# Reshaping a nanobody against a Halobacteriovorax PqqD family protein

Target, a PqqD family protein from Halobacteriovorax (possibly one domain of it): MSTFENIKIKFQEEIVSRKNENGSVILMKMDNSDVFFKVDGIAAEIYKELEKGKPLSEIFTSLTEKFPGKEDQITNDINSLLKKMRDYNLLCA

Starting nanobody: QVQLVETGGGLVQPGGSLRLSCTASGFTVLLSDMTWYRQAPGKQRELVAVIRFGQKDANYTDSVRGRFTISRDNTKNMVYLQMNSLKPEDTAVYYCNVDGSSSWGQGTQVTVSS

In silico complex, binder last:
Amino acid sequence: MSTFENIKIKFQEEIVSRKNENGSVILMKMDNSDVFFKVDGIAAEIYKELEKGKPLSEIFTSLTEKFPGKEDQITNDINSLLKKMRDYNLLCA
Amino acid sequence: QVQLVETGGGLVQPGGSLRLSCTASGFTVLLSDMTWYRQAPGKQRELVAVIRFGQKDANYTDSVRGRFTISRDNTKNMVYLQMNSLKPEDTAVYYCNVDGSSSWGQGTQVTVSS
């Protein structure tokens, strides 16, 4: 019962990510825009699933199974991450 | 240039149905929060329905819940409002909006009258 569409989010090809040992991810855009930010916690897990090309509905289902009782938080974290990436021009139109 | 063009309005009897369309240019509907508003004569513009970036579930004002359905077509870059079981109080000019911006189209008139 997913609140999210069964769509895959495409990234700009200029994105480079570094996965740290503590589970966080640093995102950069290598197009001279100096875009740089860190994601951690559930947002890092969301990013890793997006990077694998999983549709949003499958990411939501997978995370809600892994973290039962946190459906509202997962919904908010997915929305927040997607909008942040959009605002930094990291997503394909 | 962000542009929004609303179509599909008309005159319909109570209980009837209409489908409104919003043609978007200058932005990508898939990556945007899309909202329908309406404005009846002498009243302020009110929210009708919203569908958020990436979500298939939508939110509706109470007076239309169960009767109206917002949807989008990402391949045509369009948003729709399917209106069923129309009532005289649904009479208004309907507008679509992107990300809560101050940019508005001309709207499309919906008139529900016996």

Residues are numbered sequentially along each chain, not by an antibody scheme. The site joins the target's N-terminal loop (T3 to I7), a helix bearing L82, K83 and R86, and the C-terminal tail. The nanobody's CDR1 lies against target I7, R86 and A93, while CDR2 follows the N-terminal loop and rests F53 on the helix. Binder D33, R72 and D99 form salt bridges with target K83, E5 and R86, respectively.

Every structure and outcome here is a computed view of the interface, not a laboratory measurement. Replacements always name binder residues.

## Around target R86 and the N-terminal loop

Under S32Y and Q55H, predicted binding is far better than at the start. Binder S32 only grazes target R86, whereas Y32 lies against it, and aromatic rings generally pair well with arginine. Binder H55 keeps the glutamine's contact with target F4 and adds hydrogen bonds to T3 and N79, linking loop and helix. Either replacement could explain the gain, and both enter the running best.

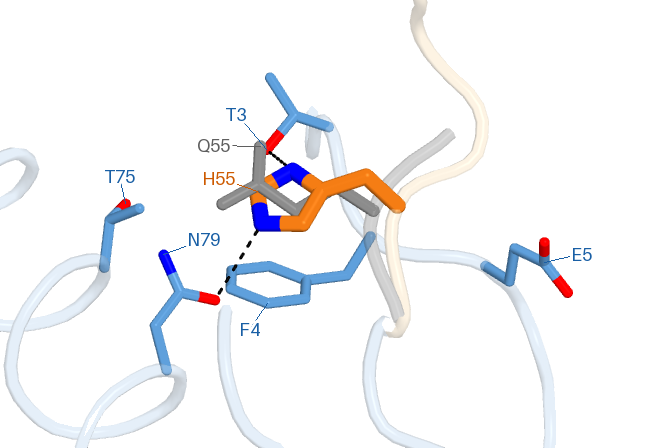
Q55H near target T3, F4 and N79, with the old side chain gray, the new one orange and target residues blue. The close-ups each come from a single predicted structure, whose polar contacts are dashed; the text counts only contacts that most of the models share.

With L30I, G54D and D99Q, the modelled complex seems far more loosely bound and has no reliable arrangement. In the running best, binder L30 touches target I7, G54 bonds backbone to backbone with E5, and D99 pairs with R86. Losing that charge pair or placing an acid near target F4 and L82 may be costly, but the effects cannot be separated. The variant is dropped.

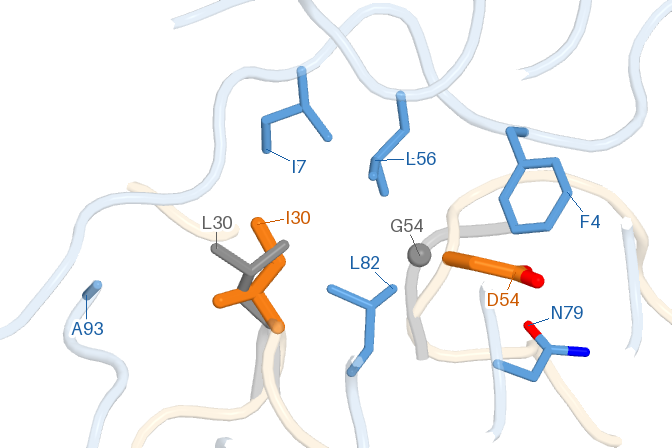
G54D and L30I, laid onto the earlier design's pose, near target F4, I7 and L82.

Upon L30F, Y32R and K56N, the complex is predicted to form far less readily. Binder L30 and Y32 previously meet target I7 and R86, and K56 runs alongside T3 to E5. The variant cannot be placed with confidence, so repulsion between binder R32 and target R86 is only a plausible cause. None of these replacements is kept.

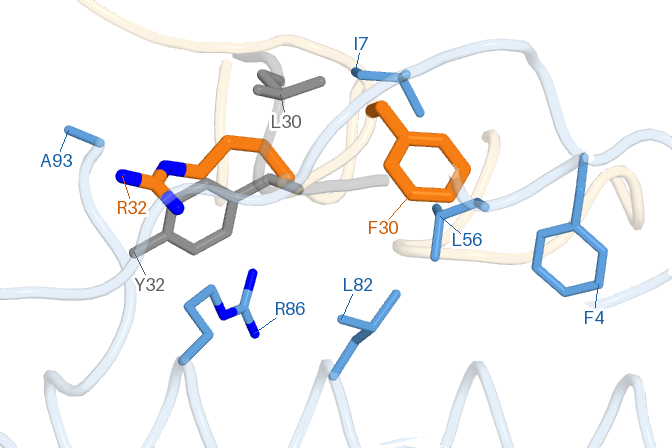
L30F and Y32R near target I7, R86 and A93.

As a result of T28W, G54L and K56S, predicted affinity is gained. Binder W28 extends the threonine's contact with target A93 to C92. Binder L54 keeps the backbone bond to target E5 and reaches F4, L56 and L82, a hydrophobic cluster that glycine has no side chain to fill. Binder S56 gives up the lysine's contacts with target F4 and E5 but adds a second hydrogen bond to T3's backbone.

All three are carried forward. The salt bridges from binder D33 and D99 disappear, as does F53's contact with target L91, suggesting that the new contacts outweigh them.

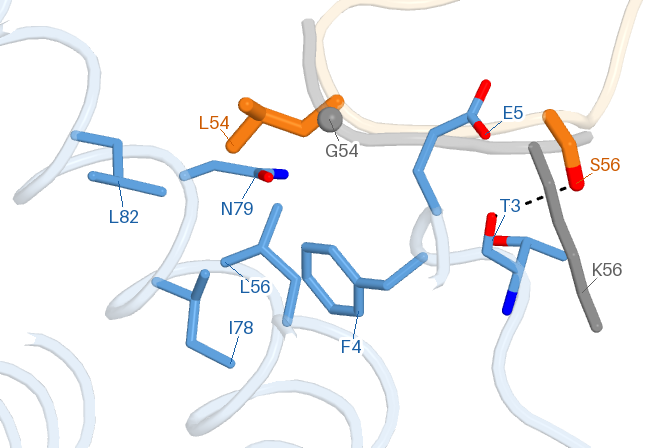
G54L and K56S near target T3, F4, E5, L56 and L82.

Versus the running best, S56A with D57F is expected to bind worse. Binder A56 retains the backbone bond to target T3 but has no hydroxyl for the second one. Binder F57 touches only T3, as the aspartate does, so the ring seems to offer nothing in return. S56 and D57 stay.

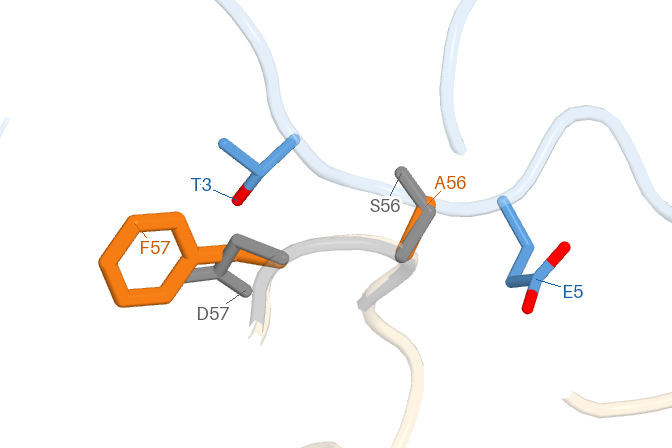
S56A and D57F beside target T3 and E5.

Under L30V and Y32W, modelled binding is better. The contacts explain little: binder V30 still meets target E5 and I7, and W32 still meets R86. The broader ring may cover the arginine more fully, and binder framework residue N74 gains a hydrogen bond to target E5. Both replacements join the running best.

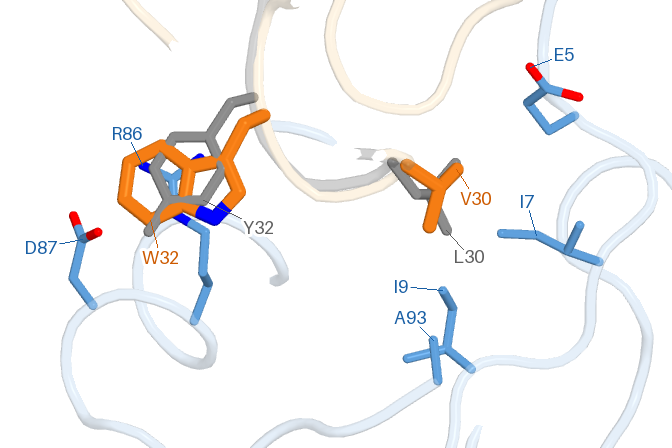
L30V and Y32W near target E5, I7 and R86.

## The helix face and neighboring hydrophobic residues

With F53N and S56T, the predicted complex seems far more loosely bound. Binder F53 spans target N79, L82 and K83, while N53 holds no lasting contact. Binder T56 preserves both bonds to target T3 and also touches E5, so the missing ring is the likelier cause. The pair is discarded.

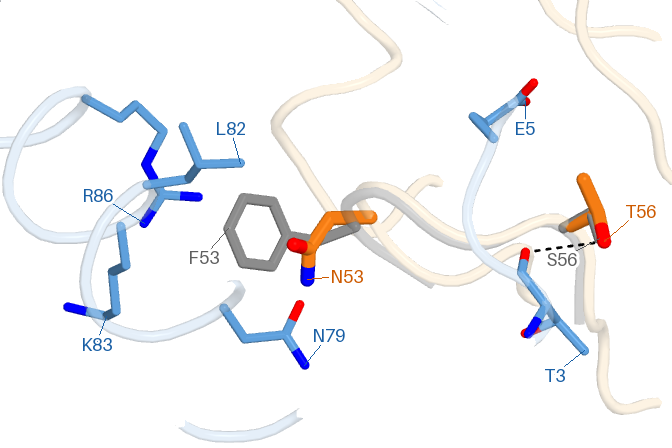
S56T and F53N near target T3, E5, N79, L82 and K83.

Upon L31A and L54E, the modelled complex forms far less readily, and its geometry is uncertain. In the running best, binder L31 sits against target R86 and L91, and L54 against F4, L56 and L82. Alanine removes nonpolar bulk and glutamate brings charge to an oily cluster, either of which could be responsible. Both leucines remain.

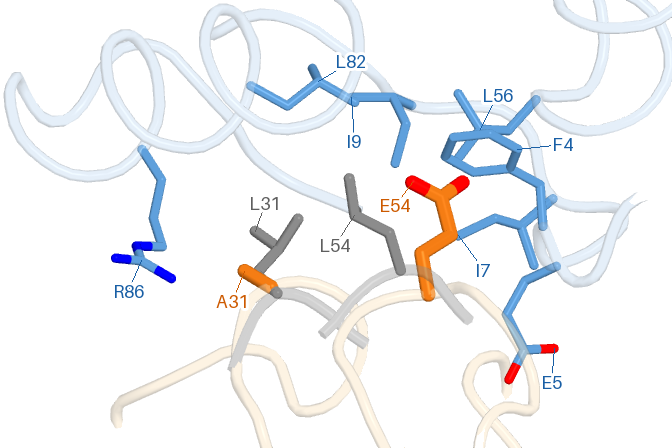
L54E and L31A, laid onto the earlier design's pose, near target F4, L56, L82 and R86.

As a result of L31F and H55L, a large amount of predicted affinity is lost. Binder F31 keeps the leucine's contacts, including its backbone hydrogen bond to target R86, and adds I9, C92 and A93. Binder L55 touches target S2 and F4 but cannot make the histidine's hydrogen bonds to T3 and N79, and binder D57 loses touch with T3. The lost bonds may be decisive, or the ring may crowd its site. Neither replacement is adopted.

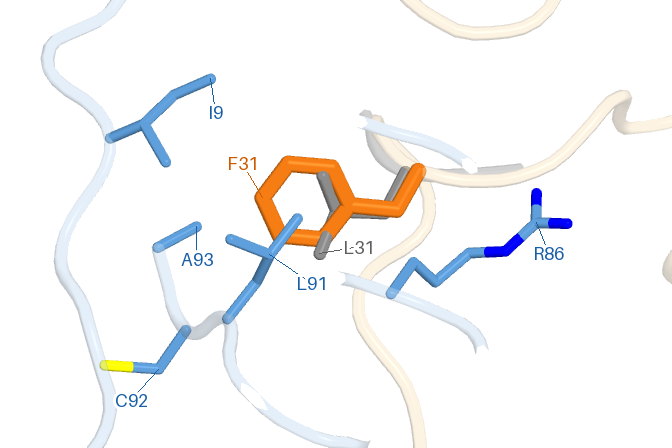
L31F among target I9, R86, L91, C92 and A93.

Versus the running best, L31I with F53Y is predicted to bind worse. Binder I31 has the same partners as leucine. Binder Y53 gains a hydrogen bond to target N79's backbone but leaves L82 and K83, so its hydroxyl may draw the ring out of place. The running best stands.

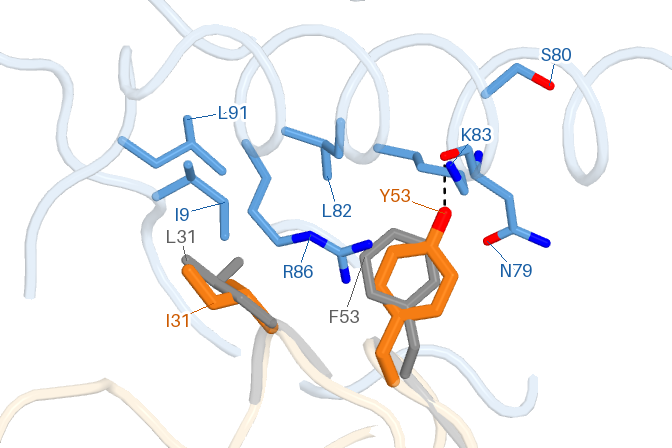
F53Y and L31I near target N79, L82, K83, R86 and L91.

Under L31I, F53T and L54Y, computed binding is far worse, with no trustworthy placement. These replacements disturb three nonpolar contacts with the target's helix and its neighbors. Since I31 keeps its contacts in the previous variant, suspicion falls more on the short threonine and bulky tyrosine. The variant is set aside.

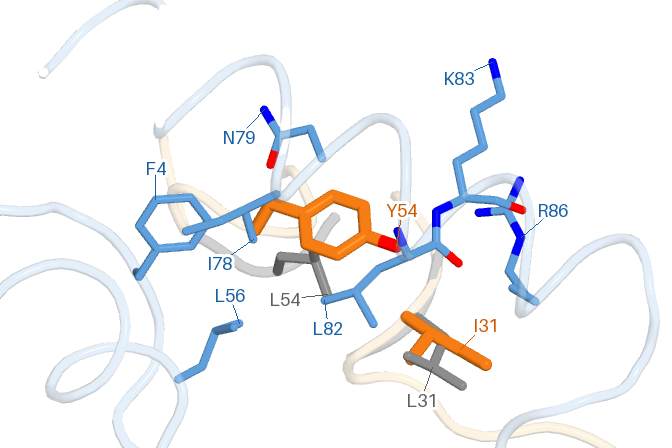
L54Y and L31I, laid onto the earlier design's pose, near target F4, L56, L82 and R86.

With F53N, S56I and D57R, the modelled complex seems far more loosely bound and does not settle into a dependable arrangement. Binder position 53 again loses the ring that covers the helix. Isoleucine also removes binder S56's hydroxyl, and arginine reverses the charge beside target T3. All could contribute, and none is retained.

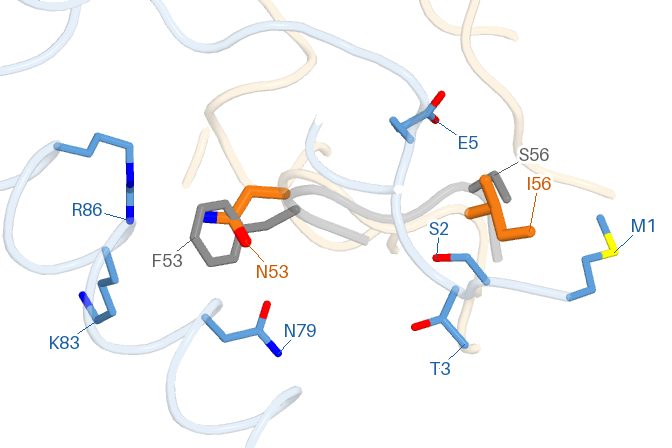
S56I and F53N near target T3, E5, N79 and K83.

## The C-terminal tail and both CDR contact surfaces

Upon W28Y and W32E, the complex is expected to form less readily. Binder Y28 still touches target C92 and A93, while E32 trades the tryptophan's contact with R86 for a salt bridge. An exposed charge pair competes with water and may be worth less than a broad ring, though the smaller residue at 28 could also matter. Both tryptophans stay.

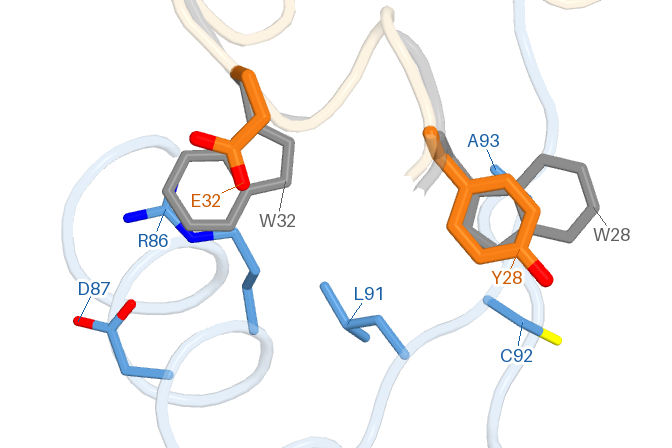
W28Y and W32E near target R86, C92 and A93.

As a result of L31N and D57W, predicted affinity falls sharply, and the binder's position becomes unclear. Asparagine puts a polar group where binder L31 meets target R86 and L91, and tryptophan adds bulk where D57 meets T3. Either could be at fault, and both are rejected.

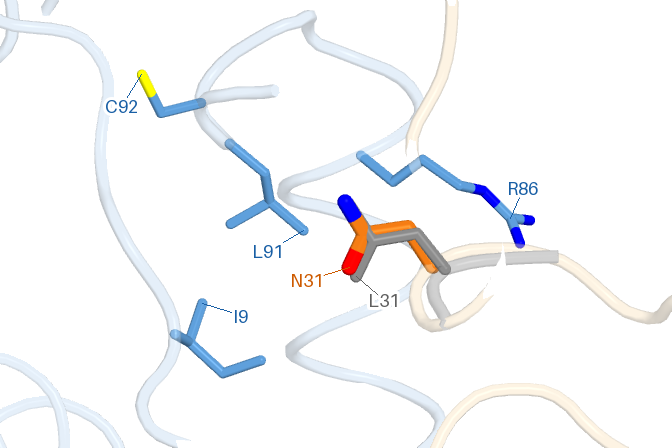
L31N near target I9, R86 and L91.

Versus the running best, L54Y with H55R is modelled to bind far worse, and in a different orientation. Binder Y54 leaves target F4, L56 and L82 for D34 and F36. Binder R55 exchanges the histidine's bonds to target T3 and N79 for a backbone bond to S33. The larger pair may not fit the original site, and it is not kept.

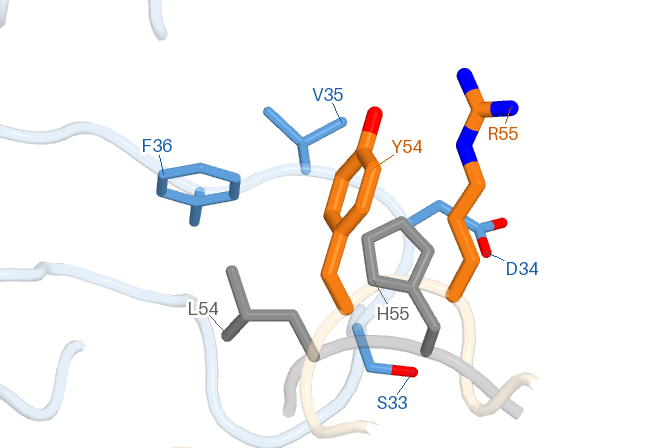
L54Y and H55R, with the old binder laid onto the new pose, near target S33, D34 and F36.

Under V30I, W32S and D57G, predicted binding is far worse, and no convincing complex emerges. Binder V30 previously touches target E5 and I7, W32 covers R86, and D57 meets T3. Serine and glycine strip away contact surface, although the starting design is placed with S32, so that replacement may not be the whole explanation. The running best is unchanged.

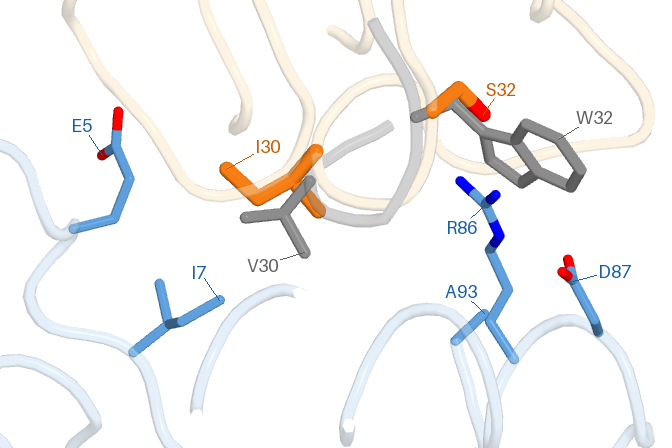
V30I and W32S near target E5, I7 and R86.

## What this target wants

The best design overall carries T28W, L30V, S32W, G54L, Q55H and K56S. It is predicted to bind far better than the start, with a confidently modelled interface.

Final nanobody: QVQLVETGGGLVQPGGSLRLSCTASGFWVVLWDMTWYRQAPGKQRELVAVIRFLHSDANYTDSVRGRFTISRDNTKNMVYLQMNSLKPEDTAVYYCNVDGSSSWGQGTQVTVSS

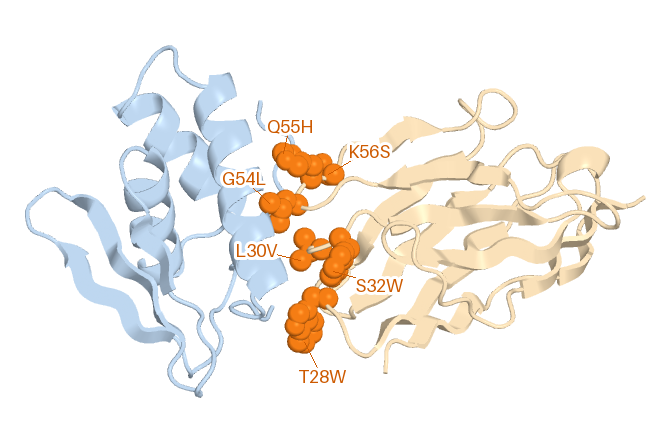
The whole final complex, with the target pale blue, the binder pale orange and side chains that differ from the start as orange spheres.

Because replacements come in groups, preferences at single positions remain inferences. In CDR2, the predictions favor phenylalanine at binder 53 against the helix and leucine at 54 among target F4, L56 and L82. They favor histidine at 55, bridging target T3 and N79, a small hydroxyl side chain at 56 for T3's backbone, and retaining aspartate at 57.

In CDR1, they favor tryptophan at binder 28 against the target's tail, valine at 30 beside target E5 and I7, leucine at 31 against R86 and L91, and a broad aromatic ring at 32 over R86. Binder framework residues R72 and N74 supply polar partners for target E5.

The predictions disfavor acids or tyrosine at binder 54, small polar residues at 53, charge at 32, and every tested departure from L31. On this surface, they favor well-fitted nonpolar side chains and hydrogen bonds to the N-terminal loop over added salt bridges.